Side-chain swaps in a nanobody modelled against a GRAM domain-containing protein

The target was a GRAM domain-containing protein from Paenibacillus, or possibly one domain of it, with the sequence: MSWIAAQSYYKVERILTGTEMKAVKEPRQMLLYDGHLQTKRRSFPLDEVHDLSFRPMGEEGGILYVHTGHGVYAYTVPEDPAAFIEIFKQHTEAK

The starting binder was a nanobody (VHH) of 113 residues: QVQLVESGGGLVQPGRSLRLSCAASGYISINVARAWYRQAPGKQRELVASIVSNVPPEYADSVKGRFTISRDNGKNTVYLQMNSLKPEDTAVYYCNVRVGNYWGQGTQVTVSS

Here is the predicted structure of the unmutated complex.
């Protein structure tokens, strides 16, 4: 099954370099498929996703929230995900 | 609202190469998936390759290692480089944008002695 759209997000990872711990941004992709939303660690069936929302933080990015019946999941995005949210809403409304 | 135009098809001998192009009439974000499909006579349309964002492209098993999908965001264009062509690759090739379900008119690729 082929993807429809993607939204970049990242996770801050702490890694050991020699004897020093460093914080690095690990780039990741949130992928929209016909029936599910895929992140690195989770697959969300679309019938369980009630909404996607965005809280701006700082100058360009913020937190993208995935609202499900099992909870709300937060993803740090480097830019405003408005286009991705609109694609999601149009896709779920077409069903 | 978005028009897709394929080009680059033709008749070639087995083992040769072709490069297909898919130009779009309007802006398409890197975050929107773009794909190549093909349909041989009497068969179902099948996914050949798909590209979205910076994710490694997806390929049908039958074309892995021979075909490469790429895009030029400045030209609003997606490409399919087809190397080591086989008679089994004979089909009409279509480009597609999944969001809005836009399709091009198709371009014929014929691989024959």

The site comprised the target's N-terminal residues M1 to W3, strand residues I4 to S8, Q29 and L31, the loop from E79 to P81, and helical residues A83, F84, I87, Q90 and H91. Numbering runs sequentially along each chain, without an antibody scheme. All structures and binding effects described here were computed, and none was measured. Each candidate carried swaps in the nanobody and was compared with the parent sequence, meaning the best design up to that point.

1. With A33W in CDR1, predicted binding was greatly reduced. The binder's alanine had rested against target W3 and I4, with its backbone hydrogen-bonded to that of I4. The tryptophan candidate could not be placed on the target with confidence, which suggested that a large ring did not fit where the backbones met.

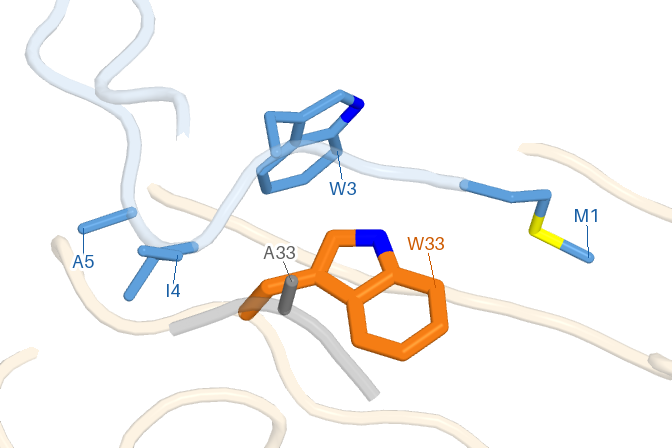
The A33W swap is shown beside target M1, W3, I4 and A5, with the old side chain in gray, the new one in orange and target residues in blue. The close-ups each come from a single predicted structure, whose polar contacts are dashed; only those that persist from model to model count as bonds in the text.

2. The modelled interface improved with S50G+V99L. In CDR2, glycine gave up the serine's hydrogen bonds to target S2 and W3 and only grazed M1 and W3. In CDR3, valine had contacted target I87, whereas the longer leucine also reached I4, Q90 and H91, spanning strand and helix. Elsewhere, binder V32 gained contact with target I87 and binder L47 with M1, while binder S53 lost its hydrogen bond to Q29. This comparison could not divide the credit between the swaps, and both entered the parent sequence.

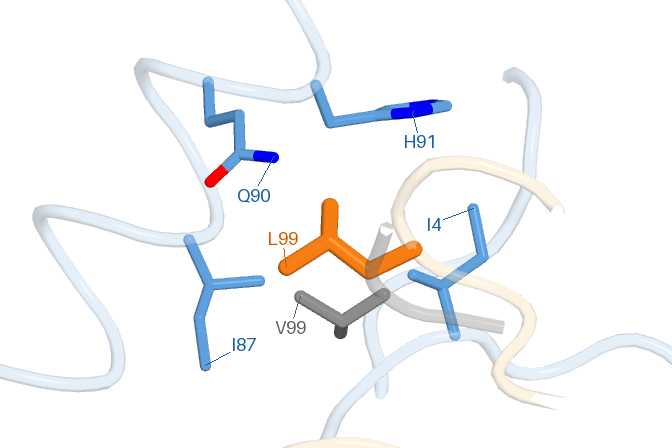
V99L is shown with target I4, I87, Q90 and H91.

3. A33V+I51L sharply reduced predicted binding. The binder's new valine lay against target M1, W3 and I4, but the backbone hydrogen bond to I4 was gone, as was the contact between binder V32 and target I87. Position 51 in CDR2 remained marginal to the interface with either side chain. Disturbed backbone pairing was a plausible cause, although neither swap could be blamed individually.

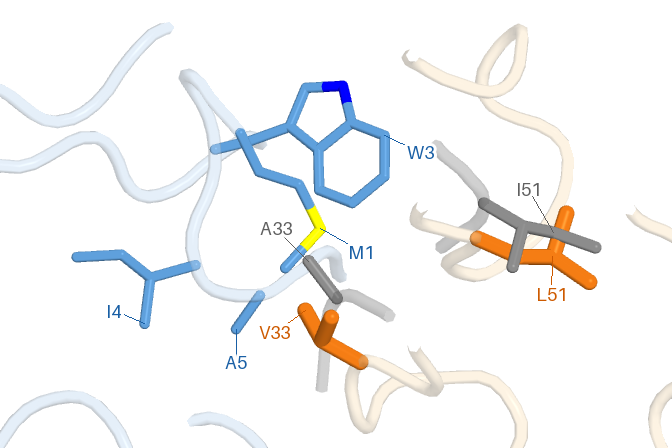
A33V+I51L is shown with target M1, W3, I4 and A5.

4. Under S29N+V32I, both in CDR1, the modelled interface deteriorated. Binder position 29 still only brushed target A83, and position 32 still rested on I87. Binder N31 lost a hydrogen bond to the backbone of target A6, and binder R98 lost contact with S2. Any cost may therefore have arisen through small shifts in other residues.

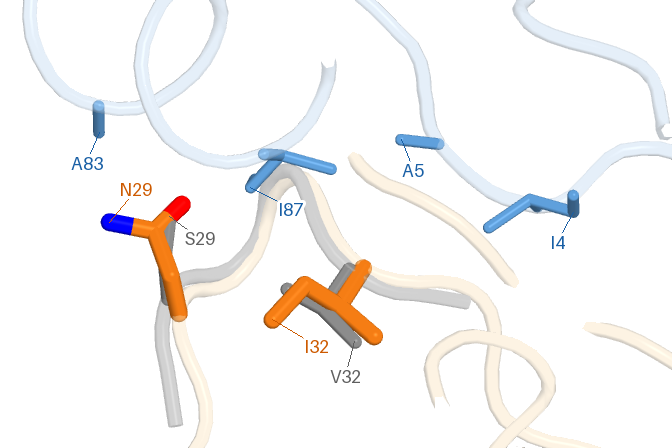
S29N+V32I is shown with target I4, A5, A83 and I87.

5. Predicted binding was much reduced by V52I in CDR2. The binder's valine had nestled against target W3, A5 and A6, but with isoleucine no reliable arrangement of the complex emerged. Since both side chains are hydrophobic and branched, the likely difficulty was the extra carbon in an already snug space.

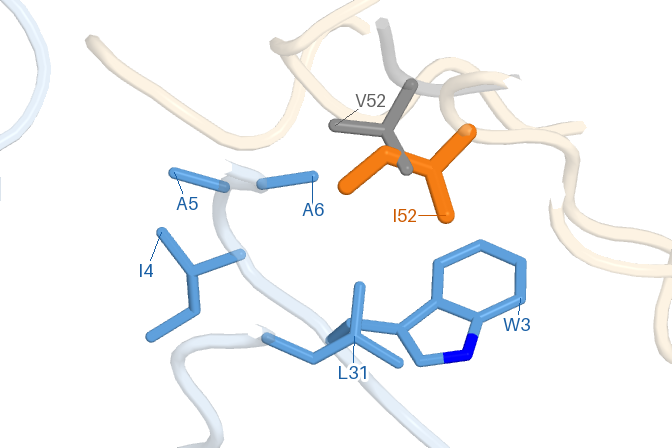
V52I is shown with target W3, I4, A5, A6 and L31.

6. The CDR2 swap V55T caused the modelled interface to deteriorate markedly. Threonine lay against target Q29 as valine had, and the only recognised loss was between binder L99 and target Q90. Replacing a methyl with a hydroxyl that gained no hydrogen bond to the target may have been costly, but the contacts did not account for so large an effect.

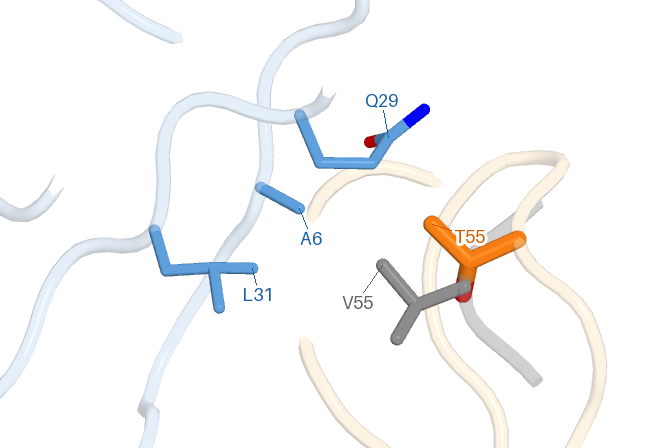
V55T is shown with target A6, Q29 and L31.

7. N31K in CDR1 improved predicted binding. The binder's asparagine had paired its backbone with target A6 and made a further hydrogen bond to that residue's backbone. Lysine kept the pairing and exchanged the other bond for a hydrogen bond to Q7 and a salt bridge with E79. Its length and positive charge appeared well suited to reaching this acidic loop, and K31 joined the parent sequence.

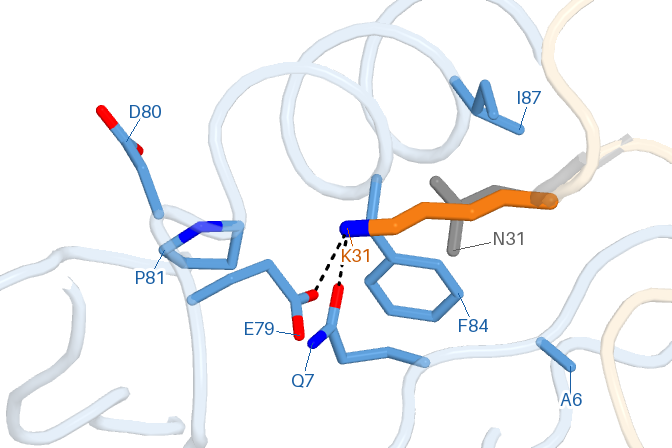
N31K is shown with target A6, Q7, E79 and nearby loop and helix residues.

8. When L99V restored the original CDR3 residue, predicted binding was reduced. The binder's valine held on to target I87 but no longer reached I4, Q90 or H91. This reversal isolated one of the swaps from candidate 2 and supported a contribution from leucine, probably through its broader coverage of the surface between strand and helix.

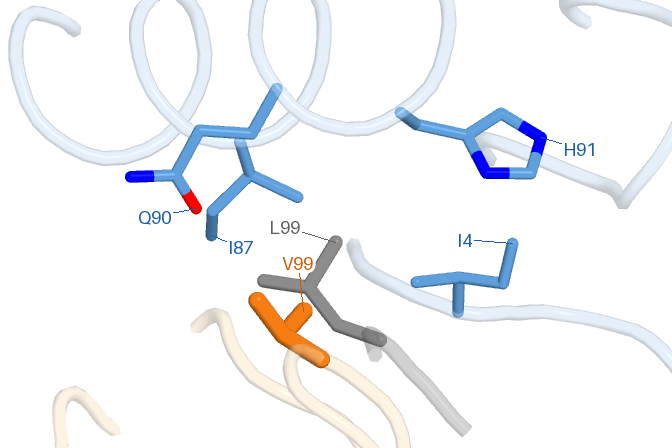
L99V is shown with target I4, I87, Q90 and H91.

9. The modelled interface deteriorated severely with K31A. Backbone pairing with target A6 survived, but alanine could make neither the hydrogen bond to Q7 nor the salt bridge with E79. Binder L99 also lost touch with target H91. Together with candidate 7, this suggested that the side chain at position 31 mattered in addition to its backbone.

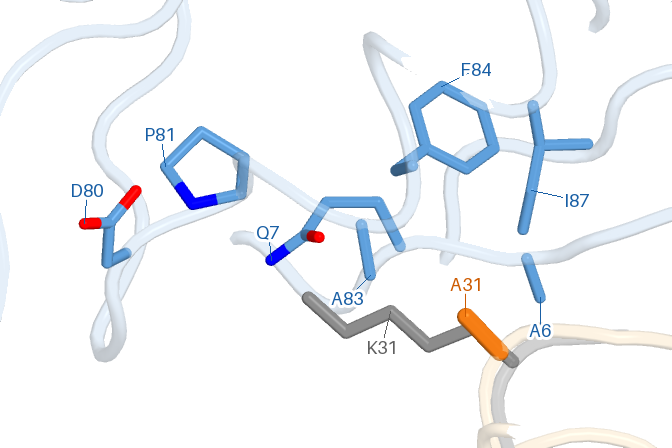
K31A is shown with target A6, Q7, D80, P81 and the adjoining helix residues.

10. A33V on its own left predicted binding greatly reduced. This time the valine retained both the contacts with target W3 and I4 and the backbone hydrogen bond, so loss of that bond could not be the general explanation. Binder V52 lost contact with target A5, while binder N54 gained a hydrogen bond through its backbone to Q29. Crowding that displaced nearby residues would fit the results for both valine and tryptophan.

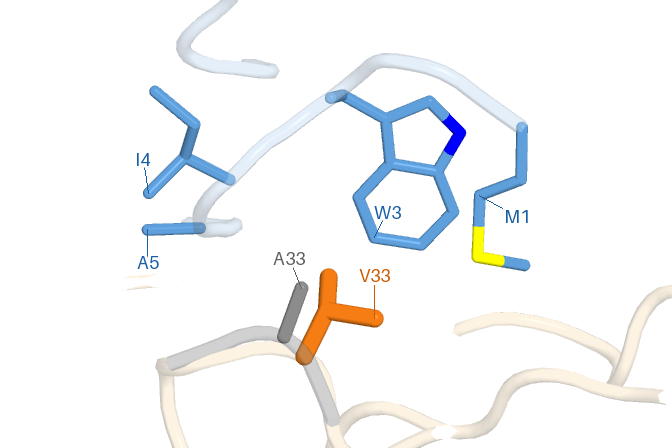
A33V is shown with target M1, W3, I4 and A5.

11. For V32T+P56F, the modelled interface deteriorated drastically. Binder V32 had leaned on target I87, and P56 in CDR2 had only skimmed W3, but the candidate's position on the target was too uncertain to assign new contacts. Either a hydroxyl beside I87 or the exchange of a rigid proline for a bulky ring could have been responsible.

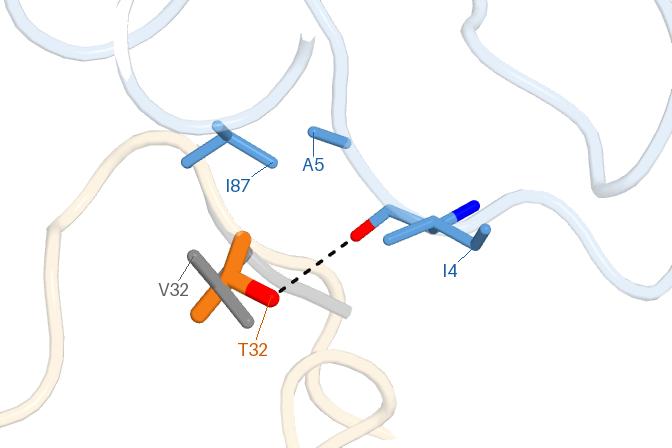
V32T is shown with target I4, A5 and I87.

12. V32D likewise reduced predicted binding by a wide margin. The binder's hydrophobic contact with target I87 gave way to a complex that could not be modelled with confidence. Aspartate probably paid a heavy price for shedding water beside a nonpolar surface, an interpretation also consistent with the threonine candidate.

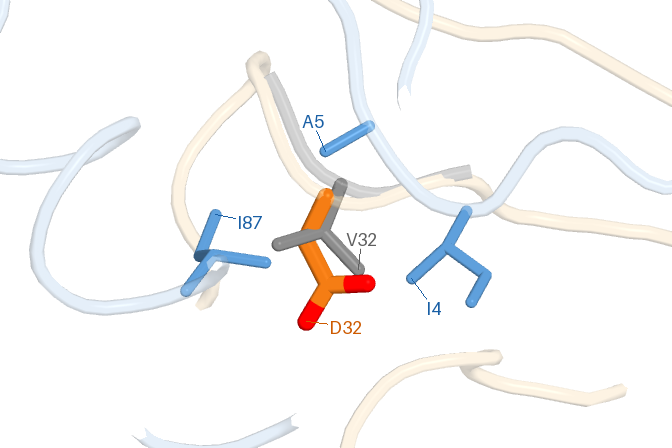
V32D is shown with target I4, A5 and I87.

13. Predicted binding was improved by S53I in CDR2. The binder's serine had lightly touched target A6, S8 and Q29, and isoleucine made similarly faint contact with A6 and Q29. The visible gain was next door, where binder N54 formed a hydrogen bond to target S8. The benefit may thus have come from repositioning the loop, and I53 was carried into the parent sequence.

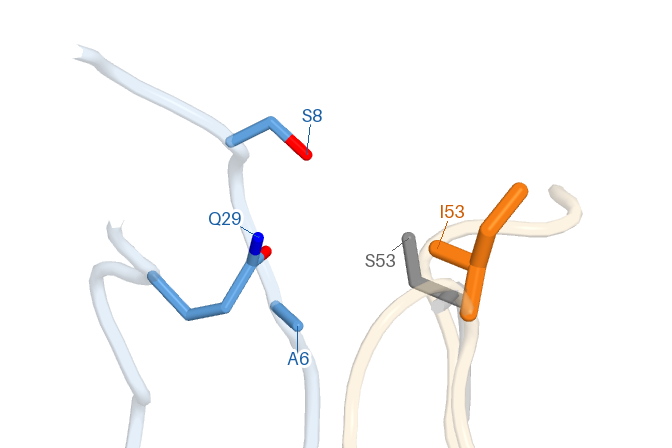
S53I is shown with target A6, S8 and Q29.

14. R98Q in CDR3 left predicted binding essentially unchanged. Arginine had lain against target S2 and I4, and glutamine kept only the contact with I4. Neither the positive charge nor the contact with S2 seemed essential in this setting. The parent sequence retained R98.

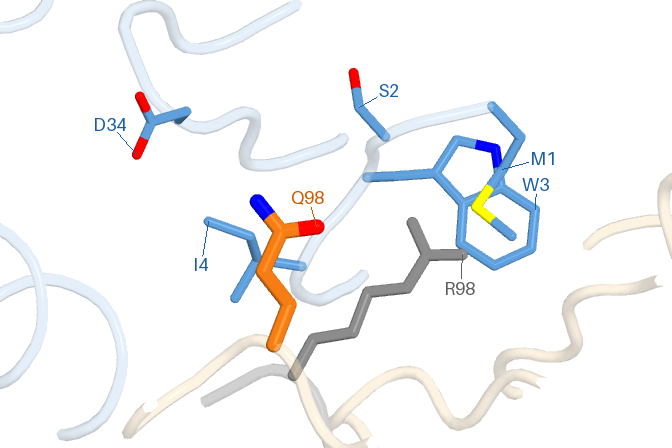
R98Q is shown with target M1, S2, W3, I4 and D34.

15. With L99Y+G100F in CDR3, the modelled interface deteriorated substantially. Tyrosine contacted target I4, I87 and Q90 and hydrogen-bonded to Q90, but lost H91. Phenylalanine, like glycine, scarcely met Q90. Even a new hydrogen bond from binder K31 to the backbone of target D80 did not compensate. Aromatic bulk or the loss of glycine's flexibility may have strained the loop, but the swaps were not separated.

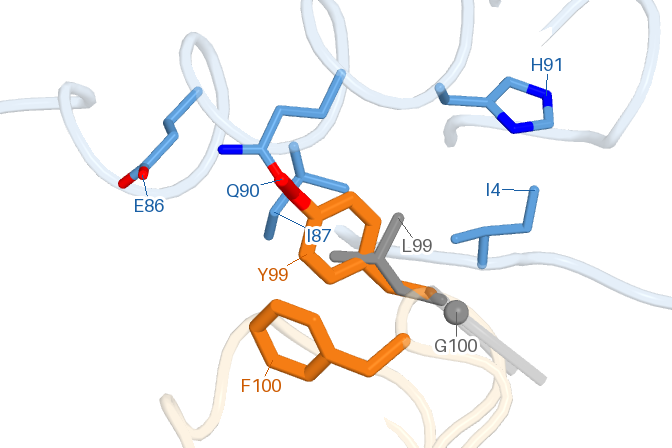
L99Y+G100F is shown with target I4, E86, I87, Q90 and H91.

16. After V32I+E58N, predicted binding was about unchanged. Isoleucine preserved the contact with target I87. At binder position 58, at the end of CDR2, asparagine kept the glutamate's contact and hydrogen bond with M1 but lost those with W3. Both swaps seemed tolerated, although opposing effects could have cancelled, and neither was retained.

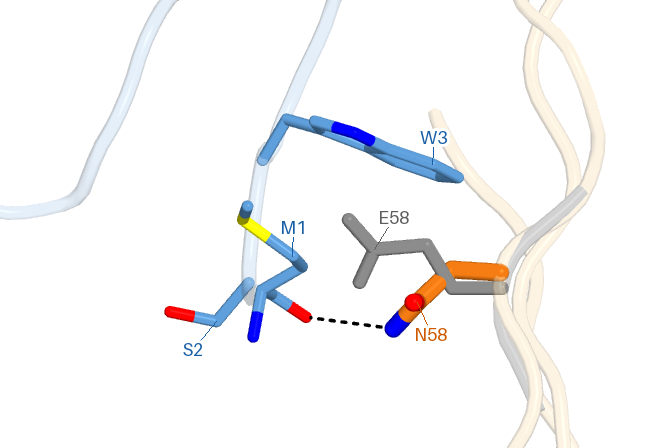
E58N is shown with target M1, S2 and W3.

The best design overall was candidate 13, which carried N31K+S50G+S53I+V99L. Its predicted binding was greatly improved over the start, and its interface was modelled with confidence.

Its sequence was: QVQLVESGGGLVQPGRSLRLSCAASGYISIKVARAWYRQAPGKQRELVAGIVINVPPEYADSVKGRFTISRDNGKNTVYLQMNSLKPEDTAVYYCNVRLGNYWGQGTQVTVSS

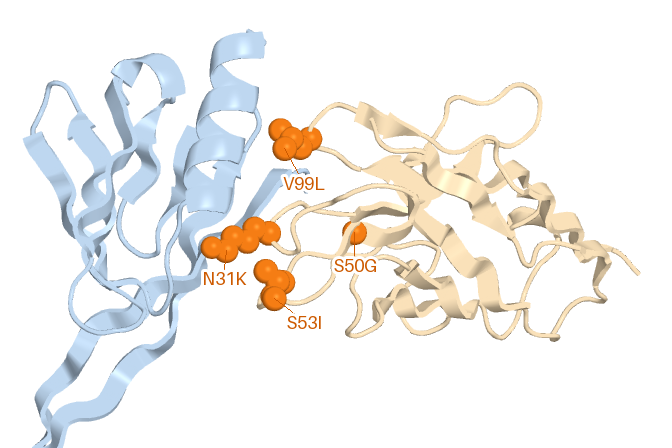
The whole final complex is shown with the target in pale blue, the binder in pale orange and the side chains that differ from the start as orange spheres.

The predictions favored a binder that paired its CDR1 backbone with target I4 and A6 and fitted small side chains closely around that strand: alanine at 33 and valine at 52, both against target W3. They favored lysine at 31 to reach Q7 and E79, an aliphatic residue at 32 against I87, and leucine at 99 to cover I4, I87, Q90 and H91. In CDR2, valine was preferred at 55 against Q29, and isoleucine at 53, which was accompanied by a hydrogen bond from binder N54 to target S8. Positions 58 and 98 appeared more permissive, while G50 was never tested alone. The models argued against enlarging positions 33 or 52, shortening 31 or 99, placing a negative charge at 32 or a hydroxyl at 55, and putting aromatic rings at 99 and 100 together.